# Minibinder mutations against a TrmB family transcriptional regulator

The target is a TrmB family transcriptional regulator from Morganellaceae.

Target sequence: MLKQTDMTEEAKIVLEVVPHSWWATIDEISRYTELAKSRCQLILTQLAMAGFIKENIEENTFQNI

Starting binder: MKSLIEKLEEYAEEFSKNFSDEYKDYVKEFMSLLKSLIEKGKIKEVLRKLKNWESVFDGEDPETEAMREFLEKLEEIVEEELKKQ

Predicted starting complex, target first:
């Protein structure tokens, strides 16, 4: 419960900063959100696998739909 | 004979016993994502994601190093399974 609440809030923050017109790296998202890179990686992967954003697996970059 | 998913989950359970709650959560959530990919037959994607995930645990503290080693071992288990195909 508590962890899902934290992830929901953090997931919202991460989703809001993922760009629509270019592919952002983990480092860029981490800087924008001030979340650890490991935390960003988990959230971005969850969002991408859930279909909210696109993932370029080879470059480990993300773009909003 | 144990499935790939069973092998990975057994290793994850044993390895994570001494992690902090935060890193136990990382193990749980990453394993859930890997299971989904394996069930879809996306084994090469699993390997690529594991390499990407290793790169974000780049700290020098013992727990971050252990997490990186954990992900590297998962990669080895998956690669070994692919050789049997």
């Amino acid at each position: 419960m508590l962890k899902q609440t934290d992830m929901t809030e953090e997931a919202k923050i991460v989703l809001e900063v993922v760009p629509h017109s270019w592919w952002a790296t983990i480092d860029e998202i981490s800087r924008y959100t001030e979340l650890a890179k490991s935390r960003c990686q988990l959230i971005l992967t969850q969002l991408a696998m859930a279909g909210f954003i696109k993932e370029n697996i080879e470059e480990n970059t993300f773009q909003n739909i | 004979m144990k499935s790939l998913i069973e092998k990975l989950e057994e290793y994850a359970e044993e390895f994570s016993k001494n992690f902090s709650d935060e890193y136990k959560d990382y193990v749980k959530e990453f394993m859930s994502l890997l299971k989904s990919l394996i069930e879809k037959g996306k084994i090469k994607e699993v390997l690529r994601k594991l390499k990407n995930w290793e790169s974000v645990f780049d700290g020098e503290d013992p727990e971050t190093e252990a997490m990186r080693e954990f992900l590297e071992k998962l990669e080895e288990i998956v690669e070994e399974e692919l050789k049997k195909q």

All structures and binding effects described here are computed rather than measured.

## L33→I/L37→I/D58→L

Let's talk about L33→I/L37→I/D58→L. In the starting binder, L33 rests against target T45, Q46 and M49, L37 touches target M49, and D58 forms a salt bridge with target K37. The mutations are predicted to hurt binding badly, and no reliable complex emerges. Stiffer, β-branched side chains or the lost charge pair could be responsible.

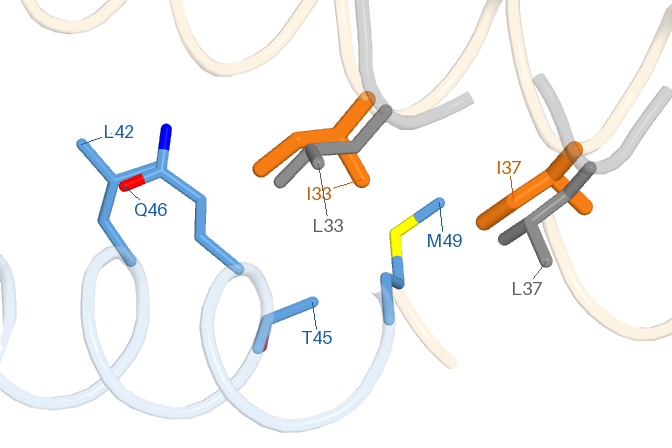
L33→I and L37→I beside target L42, T45, Q46 and M49, with old side chains gray, new ones orange and target residues blue. In every panel, a dashed line is a polar contact in that particular model; the text goes by what most predictions agree on, which may be fewer bonds.

## E29→Q/V56→A

Binder E29 touches target L42 and hydrogen-bonds to Q46, while binder V56 sits among target I26, K37, S38 and Q41. When modelled, E29→Q/V56→A greatly weakens binding. Q29 keeps the glutamate's contacts, but A56 no longer reaches target I26 or S38. Binder Y26 also loses its packing against target S38 and its bond to the R39 backbone, suggesting that this patch loosens.

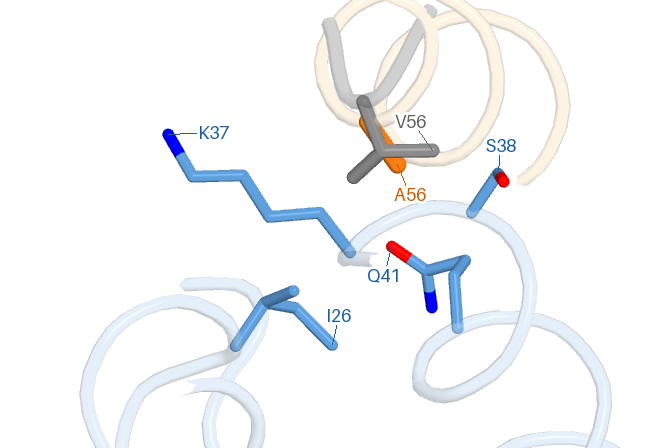
V56→A with target I26, K37, S38 and Q41.

## D25→A

Binder D25, in helix 2, has no lasting contact with the target. Next to the running best, the D25→A variant is predicted to bind worse. Alanine makes no contact either, but neighbouring Y26 loses its hydrogen bond to the target R39 backbone, so the effect may be indirect.

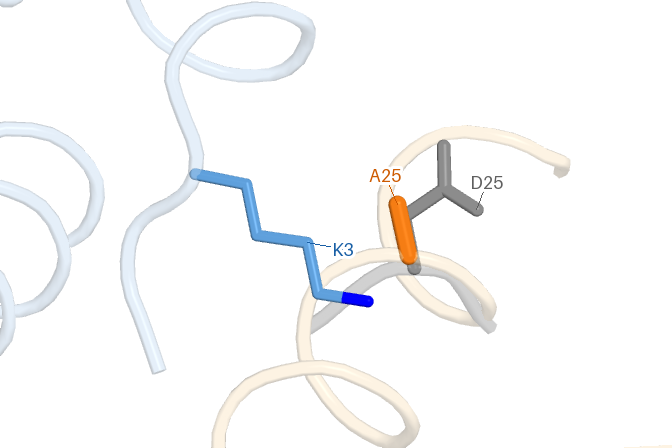
D25→A with target K3.

## E45→D/K49→S

In binder helix 3, E45 touches target I57 and lies near the like-charged target E55, which pairs with binder K49. For predicted binding, E45→D/K49→S is beneficial, and it becomes the running best.

D45 still meets target I57, which S49 only grazes. Binder F30 and S36 gain contacts with target Q41 and M49 respectively, while Y26 stops packing against target R39. The shorter acid may relieve enough repulsion to outweigh the lost salt bridge, though neither mutation is tested alone.

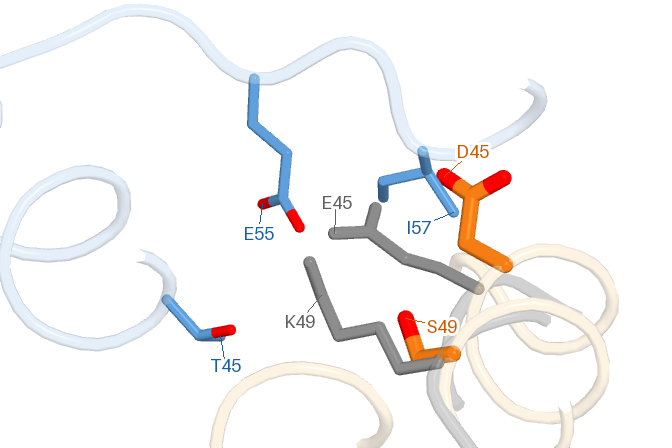
E45→D and K49→S with target T45, E55 and I57.

## Y26→K/F30→Y/N52→E

Binder Y26 hydrogen-bonds to target S38 and the R39 backbone, and F30 touches target Q41 and L42. Binder N52 bonds to the target I57 backbone and touches N60. According to the prediction, Y26→K/F30→Y/N52→E binds far worse than the running best. It cannot be placed with confidence, perhaps because both helices lose their hydrogen-bonding anchors together.

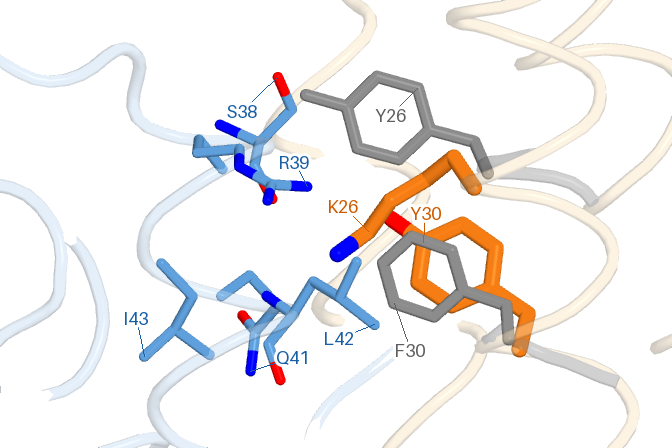
Y26→K and F30→Y laid onto the earlier pose, with target S38, R39, Q41, L42 and I43.

## M31→I/K44→R/S49→Y

Binder M31 and K44 make no steady target contact, and S49 only brushes target I57. The M31→I/K44→R/S49→Y mutations leave predicted affinity about the same and are not carried forward. Y49 spreads over target T45, M49, E55 and I57 and hydrogen-bonds to E55. Binder F30 and S36 lose their contacts with target Q41 and M49, so gains and losses may cancel.

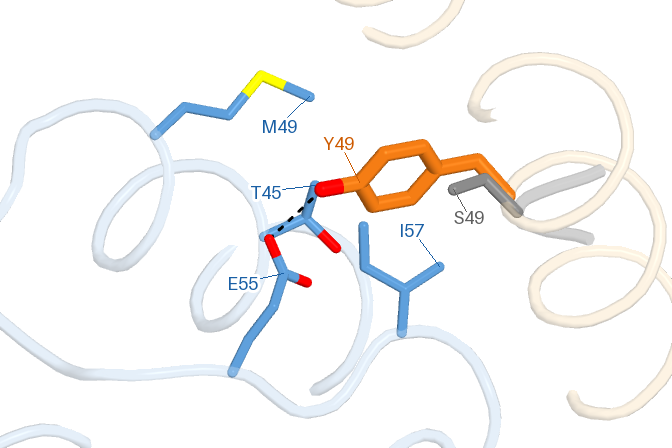
S49→Y with target T45, M49, E55 and I57.

## Y26→D/F57→Y

Consider Y26→D/F57→Y. Besides making its hydrogen bonds, binder Y26 lies against target S38 and L42, and the binder's loop residue F57 also touches S38. The pair is predicted to hurt binding. Y57 keeps its contact, but D26 hardly reaches the target. Aspartate is probably too short to stand in for the ring.

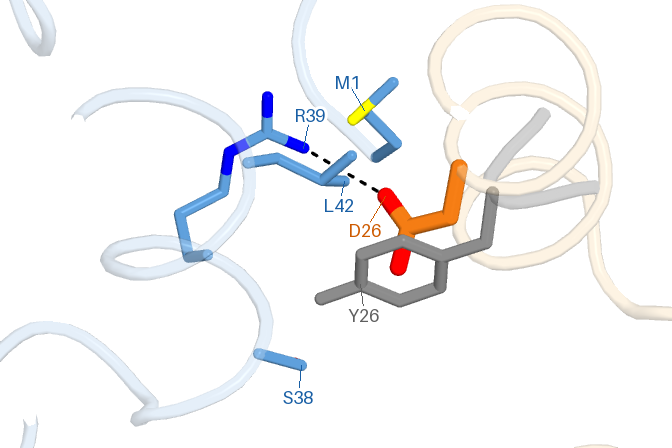
Y26→D with target M1, S38, R39 and L42.

## L37→D/N52→S/D58→L

Binder L37 touches target M49, N52 bonds to the target I57 backbone, and D58 pairs with target K37. Binding is computed for L37→D/N52→S/D58→L, which harms it severely. No dependable pose results. Plausible causes are a charge beside methionine, a serine too short for the backbone bond, and the missing salt bridge.

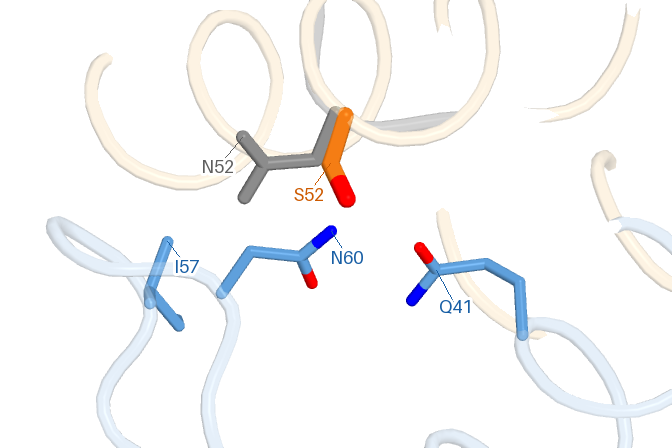
N52→S laid onto the earlier pose, with target Q41, I57 and N60.

## E29→L

In the running best, E29 touches target L42 and hydrogen-bonds to target Q46 and the M1 backbone. Next to that design, E29→L is expected to bind worse. Leucine reaches target L42, T45, Q46 and M49, but its side chain cannot hydrogen-bond. Binder Y26 also loses its bond to target S38, and F30 its packing. Broader nonpolar contact apparently fails to repay these losses.

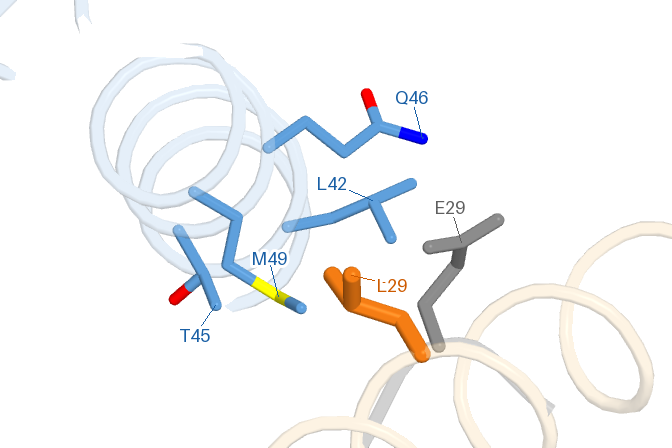
E29→L with target L42, T45, Q46 and M49, the old binder laid onto the new pose.

## V56→A/F57→Y

Binder V56 contacts target I26, K37, S38 and Q41, and adjacent F57 touches target S38. For modelled binding, V56→A/F57→Y is strongly detrimental. A56 keeps target K37 and Q41 and adds a backbone bond to S38, which Y57 still touches. Binder W53 gains a bond to target T45, but Y26 loses its hold on target S38, which may outweigh the gains.

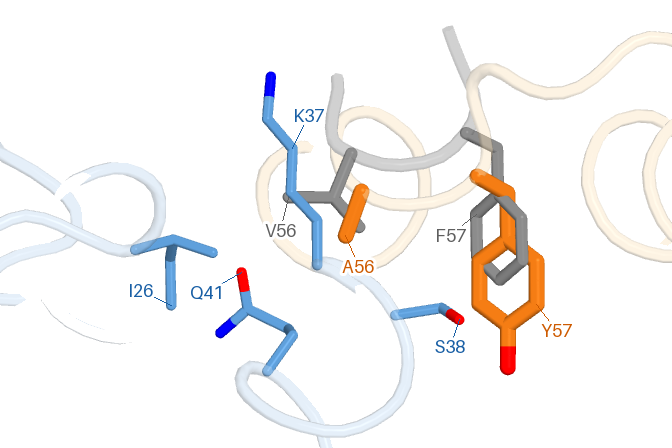
V56→A and F57→Y with target I26, K37, S38 and Q41.

## R48→Q/W53→F/V56→A

Along binder helix 3, R48 touches target I57 and E58, W53 touches target Q41, and V56 sits in the patch around target K37. According to the prediction, R48→Q/W53→F/V56→A binds better than the running best and replaces it.

Q48 keeps target I57, A56 keeps target K37 and Q41, and F53 lies across target Q41, L42 and T45, while binder F30 loses its packing. The smaller ring may fit the target helix more closely. V56→A also appears in two much poorer variants, so its effect may depend on its partners, and no single mutation can take the credit.

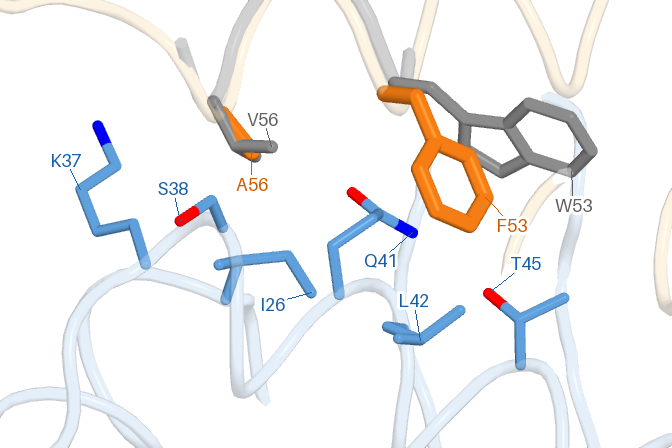
W53→F and V56→A with target I26, K37, S38, Q41, L42 and T45.

## Y26→D

Binder Y26 now bonds to the target S38 backbone and rests against S38, R39 and L42. The Y26→D mutation sharply compromises predicted affinity. Aspartate forms a salt bridge with target R39 and still touches L42, but loses S38. The charge pair seems a poor substitute for tyrosine's reach and surface.

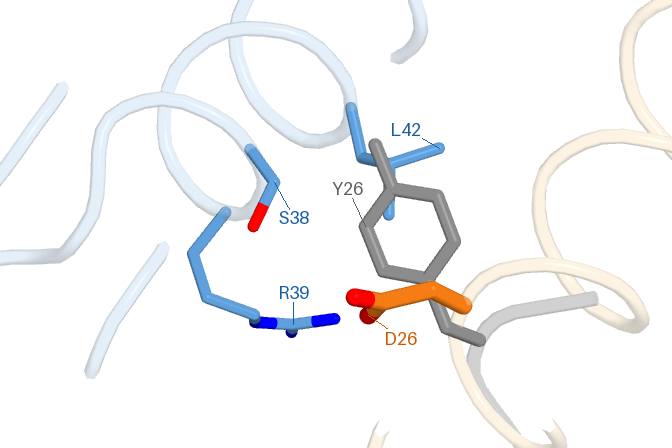
Y26→D with target S38, R39 and L42.

## E29→L in the F53 background

Let's return to E29→L, now that binder E29 pairs with target R39 and touches L42. It is predicted to hurt binding. Leucine keeps only target L42, while binder Y26 and L37 lose target S38 and M49 respectively. Both backgrounds suggest that a polar contact here helps seat helix 2.

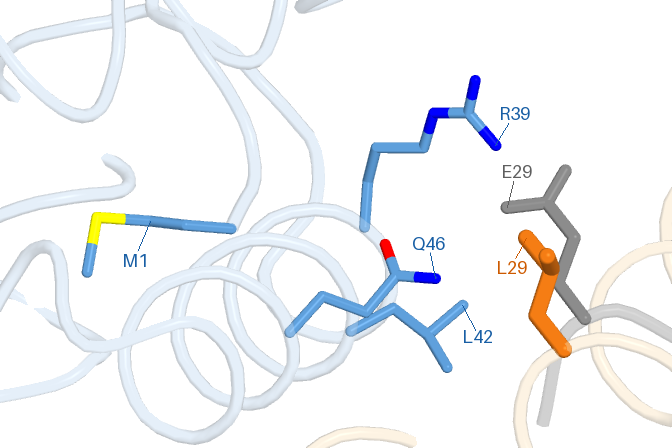
E29→L with target M1, R39, L42 and Q46.

## L33→V/F53→W

Binder L33 touches target T45 and M49, and F53 spans target Q41, L42 and T45. Evaluated computationally, L33→V/F53→W hurts binding greatly. V33 keeps the leucine's partners, but W53 reaches only target Q41, and binder L37 loses target M49. This fits a preference for phenylalanine, although the shorter valine may share the blame.

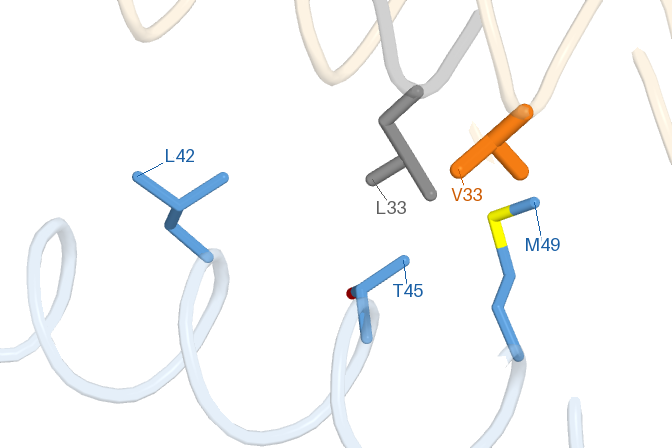
L33→V with target L42, T45 and M49.

## Y26→D/S36→M/F57→N

Binder Y26 covers target S38, R39 and L42, S36 touches target M49, and F57 touches target S38. Next to the running best, Y26→D/S36→M/F57→N has far weaker predicted binding. D26 again pairs with target R39 and M36 keeps target M49, but N57 only skims target S38. Since Y26→D is so costly alone, it could account for the drop.

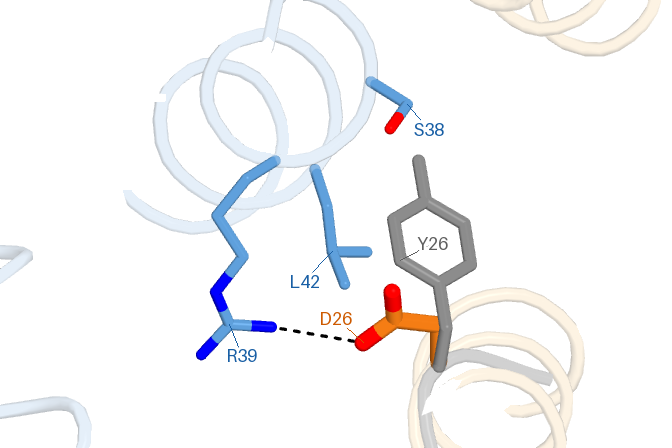
Y26→D with target S38, R39 and L42.

## Y26→P/F30→W/S55→R

Binder Y26 holds the patch around target S38, whereas binder F30 and S55 only graze target L42 and N60 respectively. For predicted binding, Y26→P/F30→W/S55→R is highly detrimental. W30 settles against target L42, but P26 and R55 make no steady contact, and F53 loses target T45. Proline removes the tyrosine's interactions and may also distort helix 2.

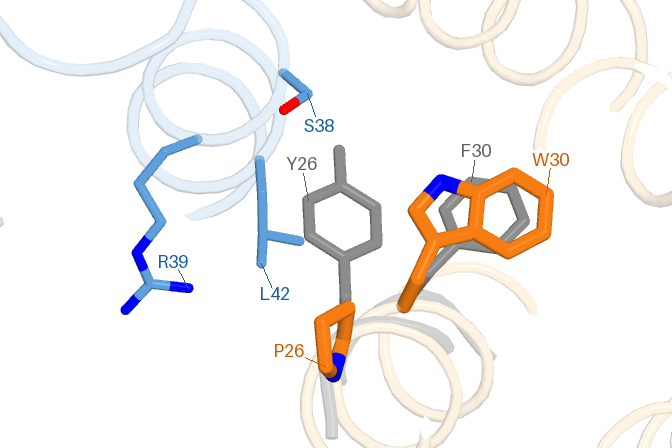
Y26→P and F30→W with target S38, R39 and L42.

## F30→I

Binder F30, in helix 2, makes only glancing contact with target L42. According to the prediction, F30→I binds better than the running best, and it is carried forward. Isoleucine has no steady target contact, but binder Y26 trades its bond to the target S38 backbone for bonds to the S38 side chain and R39 backbone. A smaller residue one turn away may let the tyrosine sit more favorably.

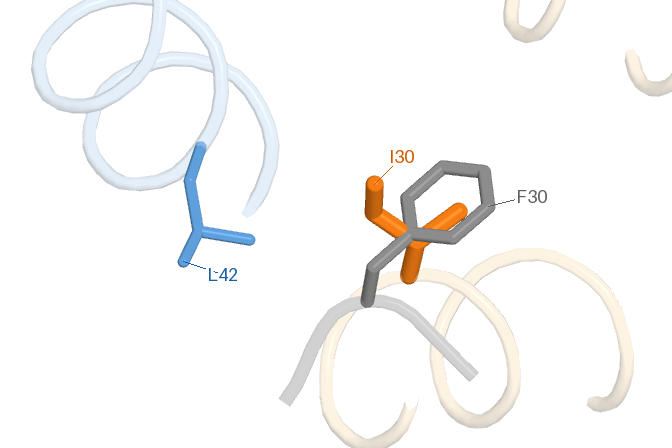
F30→I with target L42.

## F53→P

Binder F53 lies against target Q41, L42 and T45. The F53→P mutation severely compromises computed affinity, leaving no trustworthy pose. Proline lacks both the aromatic surface and a backbone NH, so it probably disrupts helix 3 as well as the contact.

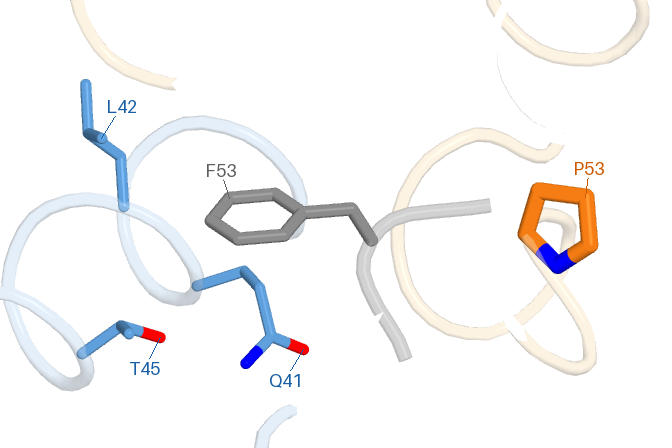
F53→P laid onto the earlier pose, with target Q41, L42 and T45.

## N52→A/F53→R/A56→K

Let's look at N52→A/F53→R/A56→K. Binder N52 bonds to the target I57 backbone, and F53 covers target Q41, L42 and T45. Binder A56 touches target K37 and Q41 and shares a backbone bond with S38. The mutations are predicted to damage binding heavily, and the complex has no reliable arrangement. Long positive side chains near target K37 and R39 may bring crowding and repulsion, on top of the lost ring and asparagine bond.

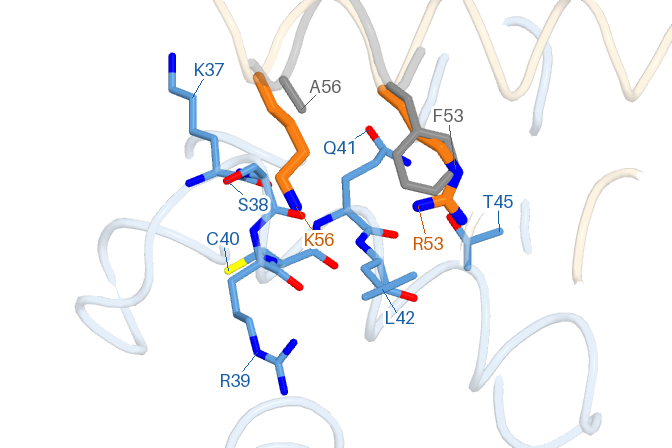
F53→R and A56→K laid onto the earlier pose, with target K37, S38, R39, Q41, L42 and T45.

## The overall best and what the target wants

The overall best combines E45→D/K49→S, R48→Q/W53→F/V56→A and F30→I. It is predicted to bind far better than the start, with a confidently modelled interface.

Final binder: MKSLIEKLEEYAEEFSKNFSDEYKDYVKEIMSLLKSLIEKGKIKDVLQSLKNFESAFDGEDPETEAMREFLEKLEEIVEEELKKQ

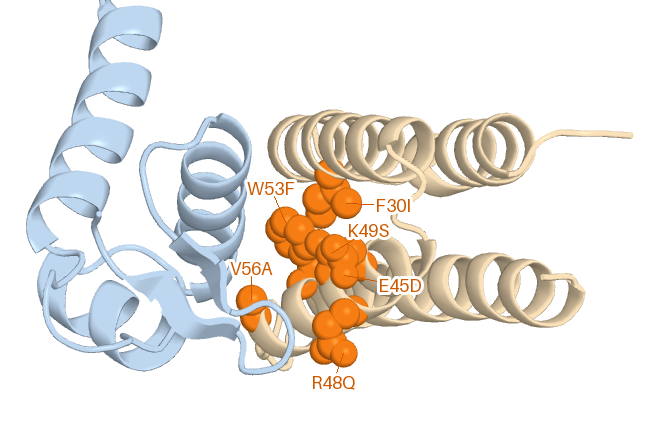
The final complex, with the target pale blue, the binder pale orange and side chains that differ from the start as orange spheres.

The predictions favor a binder that covers the target helix from K37 to M49. Binder position 26 calls for tyrosine, which both packs and hydrogen-bonds around target S38 and R39. Position 53 suits phenylalanine against target Q41, L42 and T45, accompanied by a small alanine at 56. At binder position 29, glutamate fares better than leucine, and at 30, isoleucine fares better than phenylalanine.

The best design also keeps leucines 33 and 37 against target M49, N52 bonded to the target I57 backbone, F57 against target S38, and D58 paired with target K37. Its D45 and Q48 both touch target I57. Support for these is less direct, because they change only in combinations.

The predictions disfavor aspartate at binder position 26, proline in the contacting helices, and combinations that put β-branched residues at 33 or long positive side chains at 53 and 56. Extra packing or a new salt bridge does not pay in these variants when Y26 loses its grip on the target.